# Substitutions in a minibinder against a Dyella 3-dehydroquinate dehydratase

The surface covered by the binder lay near the C-terminal end of the target, a 3-dehydroquinate dehydratase from Dyella. It comprised a β-strand, the largely polar loop preceding it, and a helix that presented isoleucine side chains alongside. All structures and outcomes described here were computed, and none was measured in an experiment.

Target sequence: MPHSFRLSQGRDLVTIMIIQGPHASAGSLGNDLLSHLQSLAHAAGRTLELCTCGGLRDFVARVRAVKPTTEFMLLDPGDLAQQVQVHPEAGLGDALDKLATPYIEVHDDSDAALEPRDSSHGAPVATIIINGDLATSYQIALGIALRQLDG

Starting binder: DDLIRVRRVRAKVIRLSGGRVRAEFDLDPEGPQSIRIRFNFPKDSDSPEELLKKILEFLNWGGFELSPELRDELARAVERFLRR

Modelled complex:
Amino acid sequence: MPHSFRLSQGRDLVTIMIIQGPHASAGSLGNDLLSHLQSLAHAAGRTLELCTCGGLRDFVARVRAVKPTTEFMLLDPGDLAQQVQVHPEAGLGDALDKLATPYIEVHDDSDAALEPRDSSHGAPVATIIINGDLATSYQIALGIALRQLDG
Amino acid sequence: DDLIRVRRVRAKVIRLSGGRVRAEFDLDPEGPQSIRIRFNFPKDSDSPEELLKKILEFLNWGGFELSPELRDELARAVERFLRR
Repeated sequence: MPHSFRLSQGRDLVTIMIIQGPHASAGSLGNDLLSHLQSLAHAAGRTLELCTCGGLRDFVARVRAVKPTTEFMLLDPGDLAQQVQVHPEAGLGDALDKLATPYIEVHDDSDAALEPRDSSHGAPVATIIINGDLATSYQIALGIALRQLDG
Repeated sequence: DDLIRVRRVRAKVIRLSGGRVRAEFDLDPEGPQSIRIRFNFPKDSDSPEELLKKILEFLNWGGFELSPELRDELARAVERFLRR
């Protein structure tokens, strides 16, 4: 049910949210990349916000706290992806199963994907993995998100 | 902004539990790193023709440029899914 039909008349209320976990290598989202992604989103009539998380509990809390006005999410768990497998009690699977907002996972390590091989719920729209090149993964993910929202 | 030219594509289309469909691609761009991309489609969009259309749309949205030969290879991968 669209609770925001009145709010949809303003394009600047539309948000794409990046939730980023820690990266052991210096592969974090740099200021230049973030500014570029924000510029691309802005050109398409959206805002792009970044939320960085230091740990798995914080990451899960951010997924659970996503606002109904957020239209799309980019999930970049980084080093947390391996912790998810060891700590199912942290509840990331449950949080993703309950998430109504479409999302794309981005990874710079092929061993890191969150989605289970045999998932029943909570599948991302896409998962993008480019070893050692997080920046290109974000650009691909944002392109898909913006065009899906357009159409 | 720039299109990603793809030299080679390797594709798998698999049916998951619950009737959902996953399309996985290893894309070798003109560049140093292979790109792995996985799309997940809801059950109600698993008709073969709709699947191919959505795959091509998503790749285009991601900025990928595929030659006609690679598009034909992709179509054949989807058709192999049809035969199952």

The binder's third strand paired with the target strand through backbone hydrogen bonds from Arg36, Arg38 and Asn40 to target Ile129, Thr127 and Val125, respectively. Its second strand faced the target loop, and its first helix lay against the target helix. The binder had 84 residues, so higher numbers always denote target residues.

Each mutant was built on, and compared with, the working design, meaning the best design up to that point. Substitutions were carried forward only where stated.

## The paired strand and its flanks

R22M+F64A caused a large predicted loss. Binder Arg22 had formed a salt bridge with target Glu115 and hydrogen bonds to the backbone of Pro116 and Arg117, while Phe64 had rested on Ile140. Neither replacement held a steady contact: methionine lacks arginine's charge and donors, and alanine has little reach. The Arg38 salt bridge and the packing of Ile4 on Ile140 also disappeared. With both flanks altered, the loss could not be assigned to either substitution.

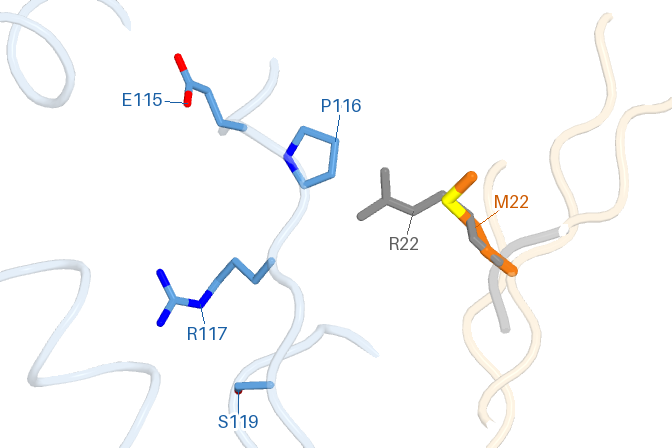
R22M beside target Glu115, Pro116, Arg117 and Ser119, with the old side chain in gray, the new one in orange and target residues in blue. Each close-up shows one of several predicted models, with close polar atoms joined by dashes; the text follows the consensus of the predictions, so the two can differ.

With R22K+F39E, the modelled interface deteriorated sharply. The binder could no longer be placed reliably, so there were no new contacts to interpret. Lysine kept the charge of Arg22 but not its branched set of donors, and glutamate put a charge where Phe39 had covered target Ala126. Either could have contributed.

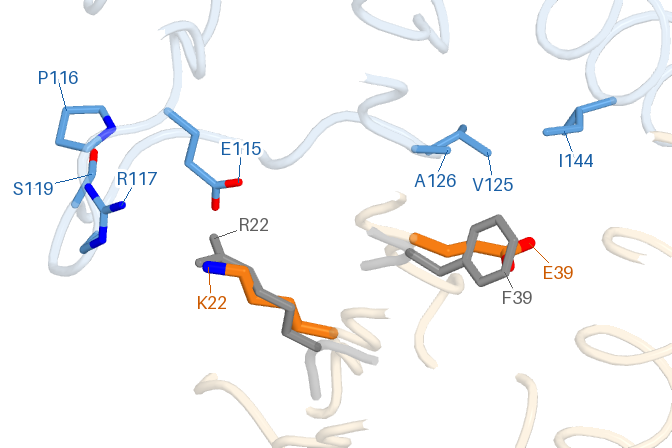
R22K+F39E with target Glu115, Pro116, Arg117, Ser119, Val125, Ala126 and Ile144.

F39L left the modelled interface essentially unchanged. Leucine took over the contact with target Ala126, while binder Ile37 lost its packing on Ile128 and Phe58 gained contact with Ile144. A nonpolar side chain apparently sufficed at position 39, even without a ring.

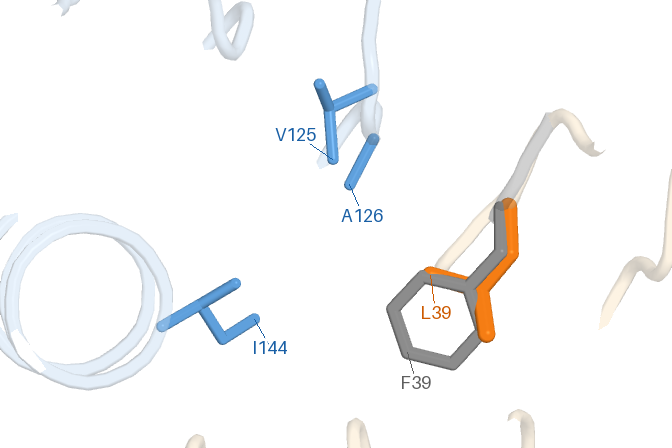
F39L with target Val125, Ala126 and Ile144.

A large predicted loss followed I4E+I35Q. Both binder isoleucines had lain against target Ile140, and Ile35 had also touched Ile130. The mutant had no dependable binding pose. Polar groups are costly to bury against such a hydrocarbon patch, which may explain the result, although the substitutions were not separated.

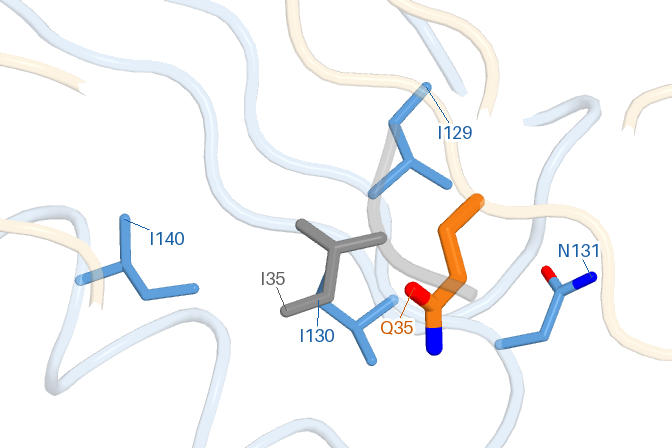
I35Q with target Ile129, Ile130, Asn131 and Ile140.

D2R produced neither a predicted gain nor a loss. Binder Asp2 had made no lasting contact, whereas the longer arginine hydrogen-bonded to target Gln139. Such a peripheral bond probably competes with water and adds little.

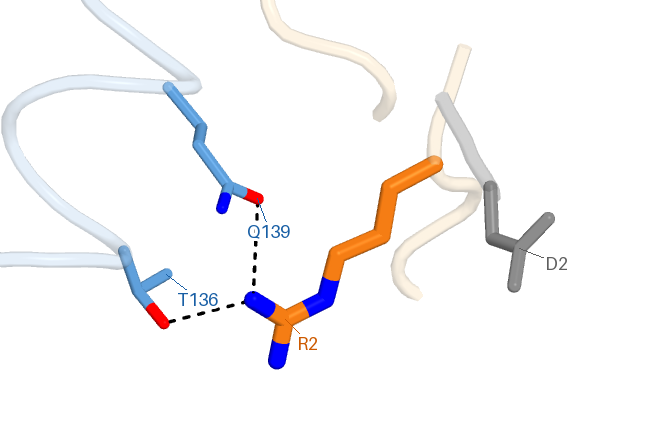
D2R with target Thr136 and Gln139.

The modelled interface deteriorated severely with N40Q+F64V. Besides pairing with target Val125, binder Asn40 had hydrogen-bonded to Glu115 and the Pro124 backbone and packed against Ala123. Glutamine carries the same amide one carbon farther out, which may have spoiled that fit, but valine also removed the ring that had covered Ile140. The mutant's position on the target was too uncertain to distinguish these explanations.

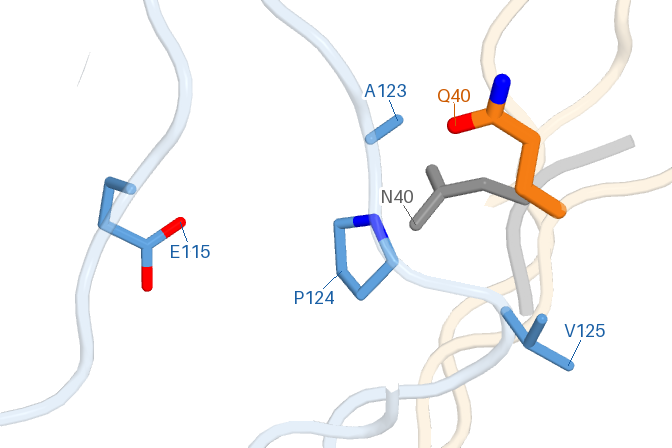
N40Q with target Glu115, Ala123, Pro124 and Val125.

N40L alone brought a large predicted loss. Leucine only grazed target Pro124 and Val125, and the hydrogen bonds at this position were gone, including the backbone pairing. Because leucine is close to asparagine in size but nonpolar, the result suggested that the short amide secured this end of the paired strand.

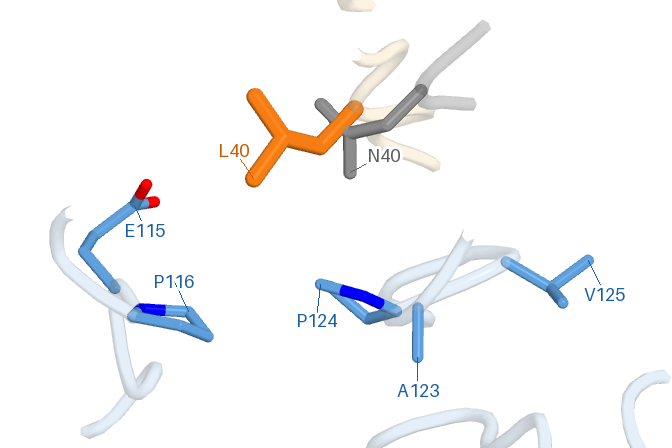
N40L with target Glu115, Pro116, Ala123, Pro124 and Val125.

## The helical face and the rim

W61Y made no appreciable difference to the modelled interface. Binder Trp61 had spanned target Ile144, Arg147 and Gln148. Tyrosine retained Ile144 and Arg147, and binder Phe58 picked up Gln148, so a smaller aromatic ring seemed adequate for this face of the helix.

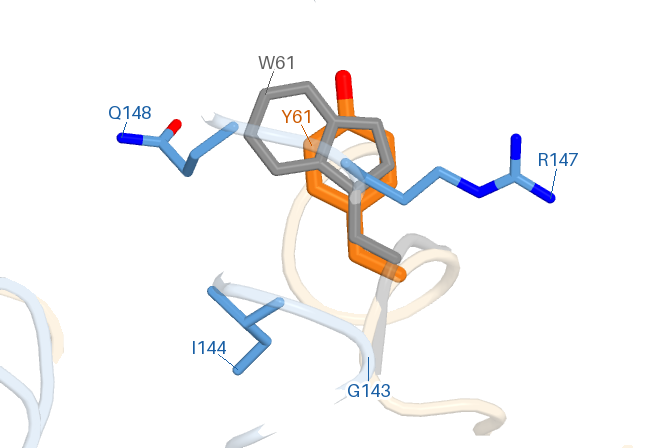
W61Y with target Gly143, Ile144, Arg147 and Gln148.

L16M+F64Q resulted in a large predicted loss. Position 16 remained marginal: leucine had brushed target Arg117 and Ser119, and methionine brushed only Ser119. Gln64 did not maintain the contact with Ile140, and binder Ile4 lost it too, although Glu57 and Phe58 gained contacts farther along the target helix. Uncovering Ile140 was a plausible cause, but neither substitution was tested alone.

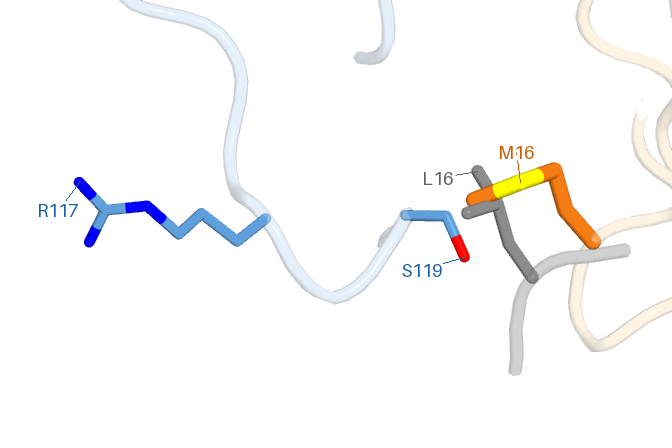
L16M with target Arg117 and Ser119.

For D1M+Q33E, the modelled interface held level. Binder Asp1 had been at the fringe of target His36, Leu40 and Gln139, whereas methionine settled against Gly143. Meanwhile, the packing of Gln33 on Ile130 gave way to a glancing contact of glutamate with Ile130 and Asn131. These changes may have been minor or may have cancelled.

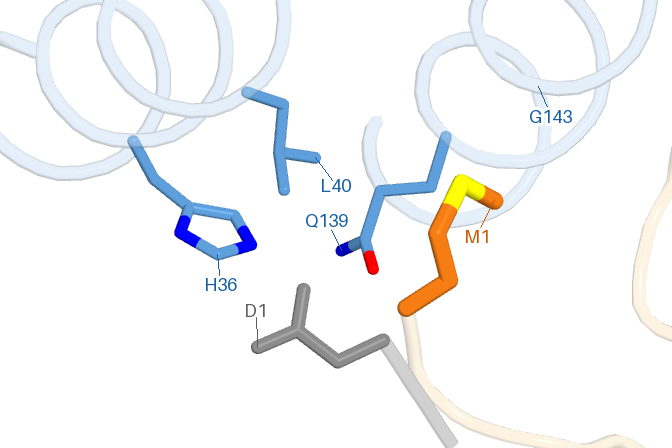
D1M with target His36, Leu40, Gln139 and Gly143.

N60Y was likewise neutral in the prediction. Both asparagine and tyrosine only skimmed target Arg147. An aromatic ring can stack against arginine, but this one made no close contact.

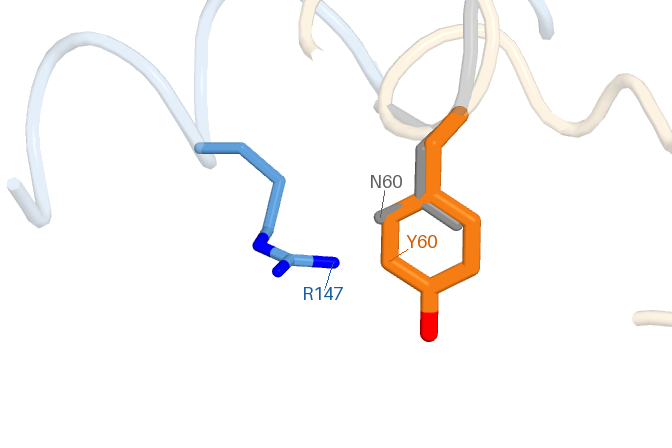
N60Y with target Arg147.

With R38N+F64E, the modelled interface deteriorated greatly. Asn38 preserved the backbone pairing with target Thr127 but lost arginine's salt bridge and packing with Glu115. Glu64 did not engage Ile140, and binder Trp61 exchanged its Arg147 contact for one with that isoleucine. Every Phe64 replacement so far had accompanied a large loss, which pointed toward that residue, though each had come with a second substitution.

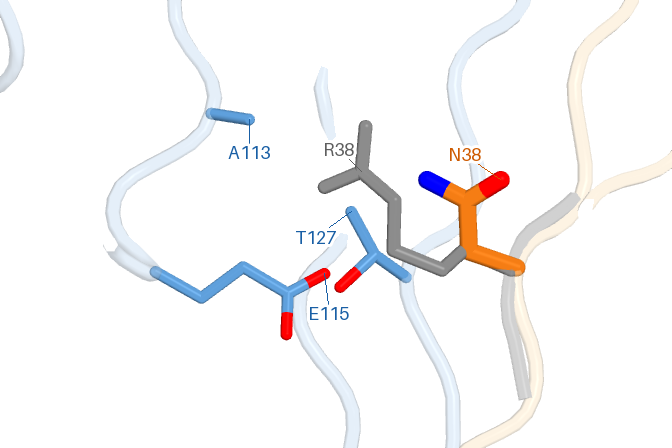
R38N with target Ala113, Glu115 and Thr127.

L16F gave no clear predicted change. Where leucine had scarcely reached the target loop, phenylalanine lay against Asp118, and binder Arg20 gained contact with Ala123. A nonpolar ring probably had little to gain from an acidic neighbor.

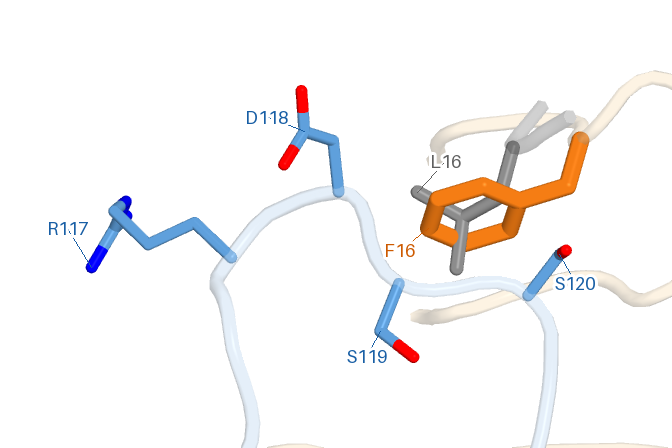
L16F with target Arg117, Asp118, Ser119 and Ser120.

W61V+G62M led to a large predicted loss. Of tryptophan's partners, valine kept only target Arg147. Methionine packed on Ile140 and Ile144, which glycine had hardly touched, but the Ile4–Ile140 and Ile37–Ile128 contacts and the Arg38–Glu115 salt bridge were lost. The missing ring, or added bulk wedged between the helices, may have unsettled the wider interface.

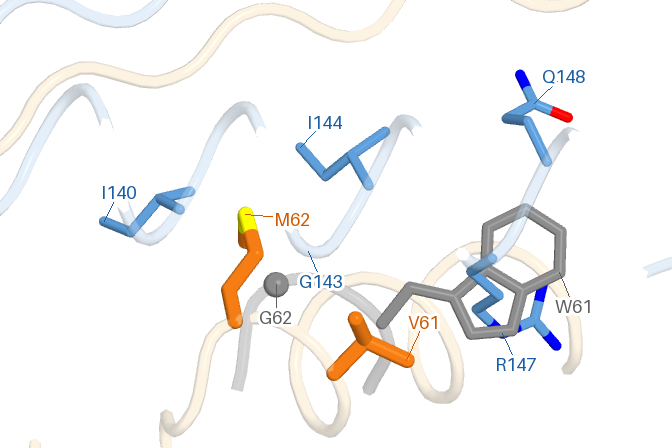
W61V+G62M with target Ile140, Gly143, Ile144, Arg147 and Gln148.

The modelled interface improved with F58R. Binder Phe58 had packed against target Val125, whereas arginine donated a hydrogen bond to that residue's backbone. Its long, flexible side chain presumably satisfied a carbonyl that a phenyl ring could not, outweighing the loss of the Ile37–Ile128 contact. This mutant became the working design.

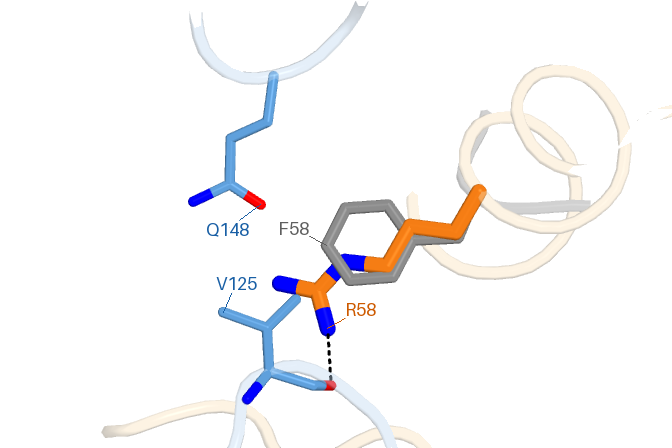
F58R with target Val125 and Gln148.

## The polar loop and outlying positions

L16H, made on the F58R background, yielded no predicted gain or loss. Leucine had sat loosely beside target Arg117 and Asp118, and histidine formed a hydrogen bond to the Arg117 backbone. As with phenylalanine, closer contact from this apparently peripheral position counted for little.

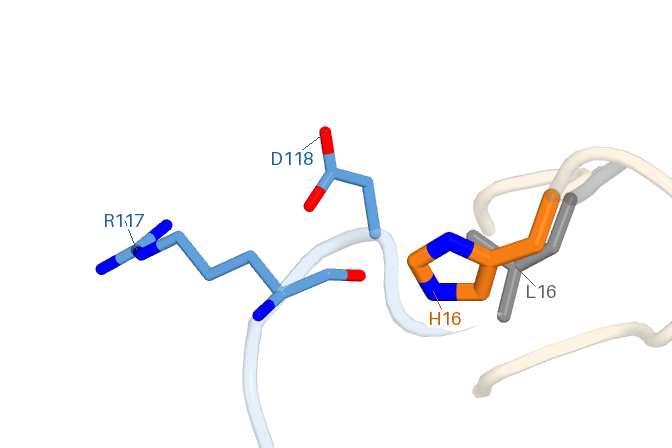
L16H with target Arg117 and Asp118.

After R38L, the modelled interface was about as favorable as before. Leucine kept the backbone pairing and packing with target Thr127 but could not form the salt bridge to Glu115. Binder Arg22 also lost its bonds to Glu115 and Arg117, while Arg20 gained a salt bridge to Asp118 that may have compensated. The charge at position 38 thus appeared dispensable, making its removal a less likely explanation for the R38N+F64E result.

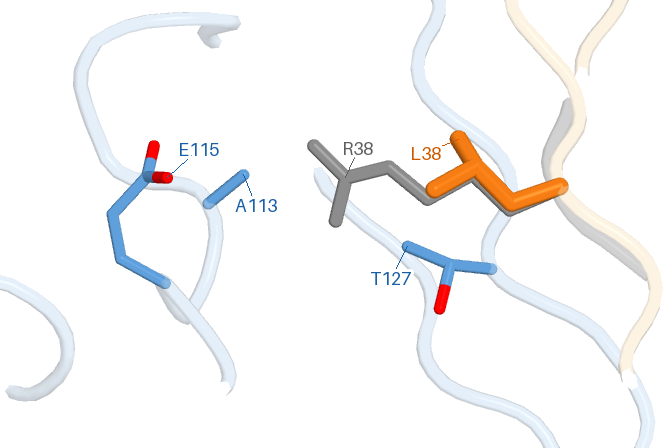
R38L with target Ala113, Glu115 and Thr127.

R20K had little predicted effect. In the working design, binder Arg20 had packed on target Ser119 and hydrogen-bonded to the backbone of Ser119 and His121. Lysine retained only the His121 bond, and Arg22 lost its bond to Arg117. The loop seemed to accept several arrangements of basic side chains.

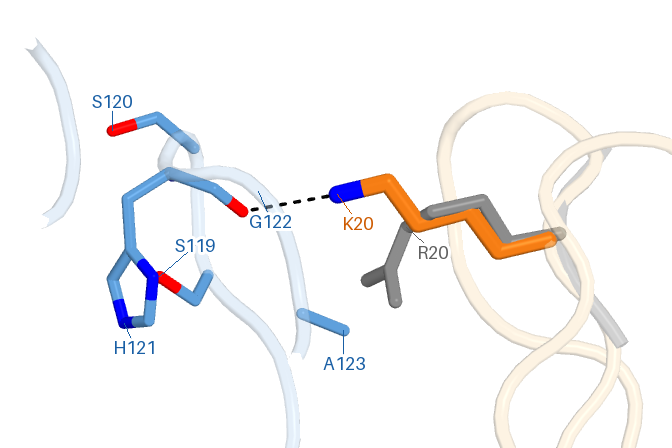
R20K with target Ser119, Ser120, His121, Gly122 and Ala123.

P32V+L52A delivered a predicted gain. Neither position, one in a binder loop and the other in its first helix, made steady contact with the target before or after. Elsewhere, Ile37 regained its packing on target Ile128, Phe39 reached Ile144, and Arg58 packed against Val125. The binder may have settled differently, but the contacts did not show how or which substitution was responsible. Both were carried forward.

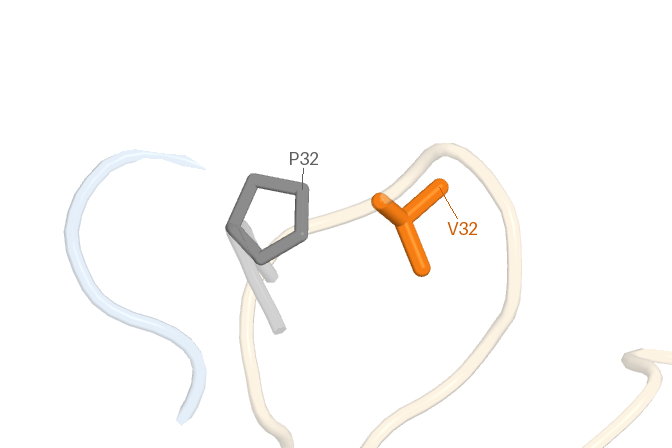
P32V with the old binder superimposed on the new pose and no target residue near enough to be drawn.

## The complete interface

The best design overall carried P32V+L52A+F58R. It represented a large predicted gain over the starting binder, and its interface was modelled with confidence.

Final binder: DDLIRVRRVRAKVIRLSGGRVRAEFDLDPEGVQSIRIRFNFPKDSDSPEELAKKILERLNWGGFELSPELRDELARAVERFLRR

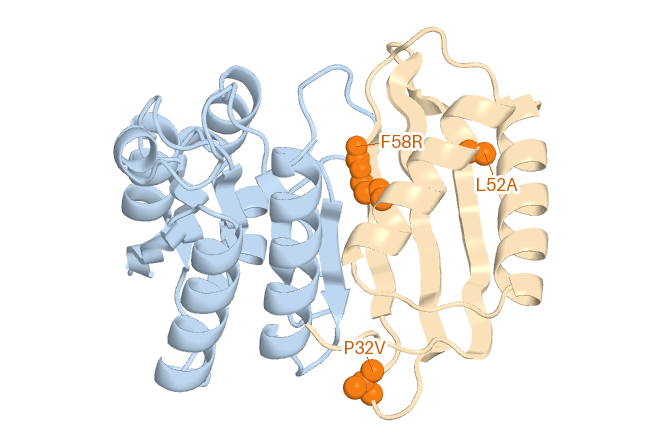
The whole final complex, with the target in pale blue, the binder in pale orange and side chains differing from the start as orange spheres.

The predictions favored a binder strand paired with target Val125, Thr127 and Ile129. Asparagine at binder position 40 had the clearest individual support, with its short amide fitted between Glu115 and the Pro124 backbone. Nearby, arginine was preferred to phenylalanine at position 58, where it bonded to the Val125 backbone.

They also favored continuous nonpolar cover over target Ala126, Ile128, Ile130, Ile140 and Ile144. This came from isoleucines at binder positions 4, 35 and 37, phenylalanine or leucine at 39, tryptophan or tyrosine at 61, and phenylalanine at 64. Polar replacements at 4, 35, 39 and 64, small side chains at 61 and 64, and bulk at 62 accompanied large predicted losses, although only in double mutants.

The target loop was more accommodating. Arg22 was replaced only in double mutants with large predicted losses, which argued cautiously for keeping it, but lysine served at position 20 and leucine at 38. Extra rim contacts from positions 1, 2 and 16 brought no evident benefit. Above all, the predictions favored keeping the amide at position 40 and avoiding substitutions that uncovered the target's isoleucine patch or placed polar groups against it.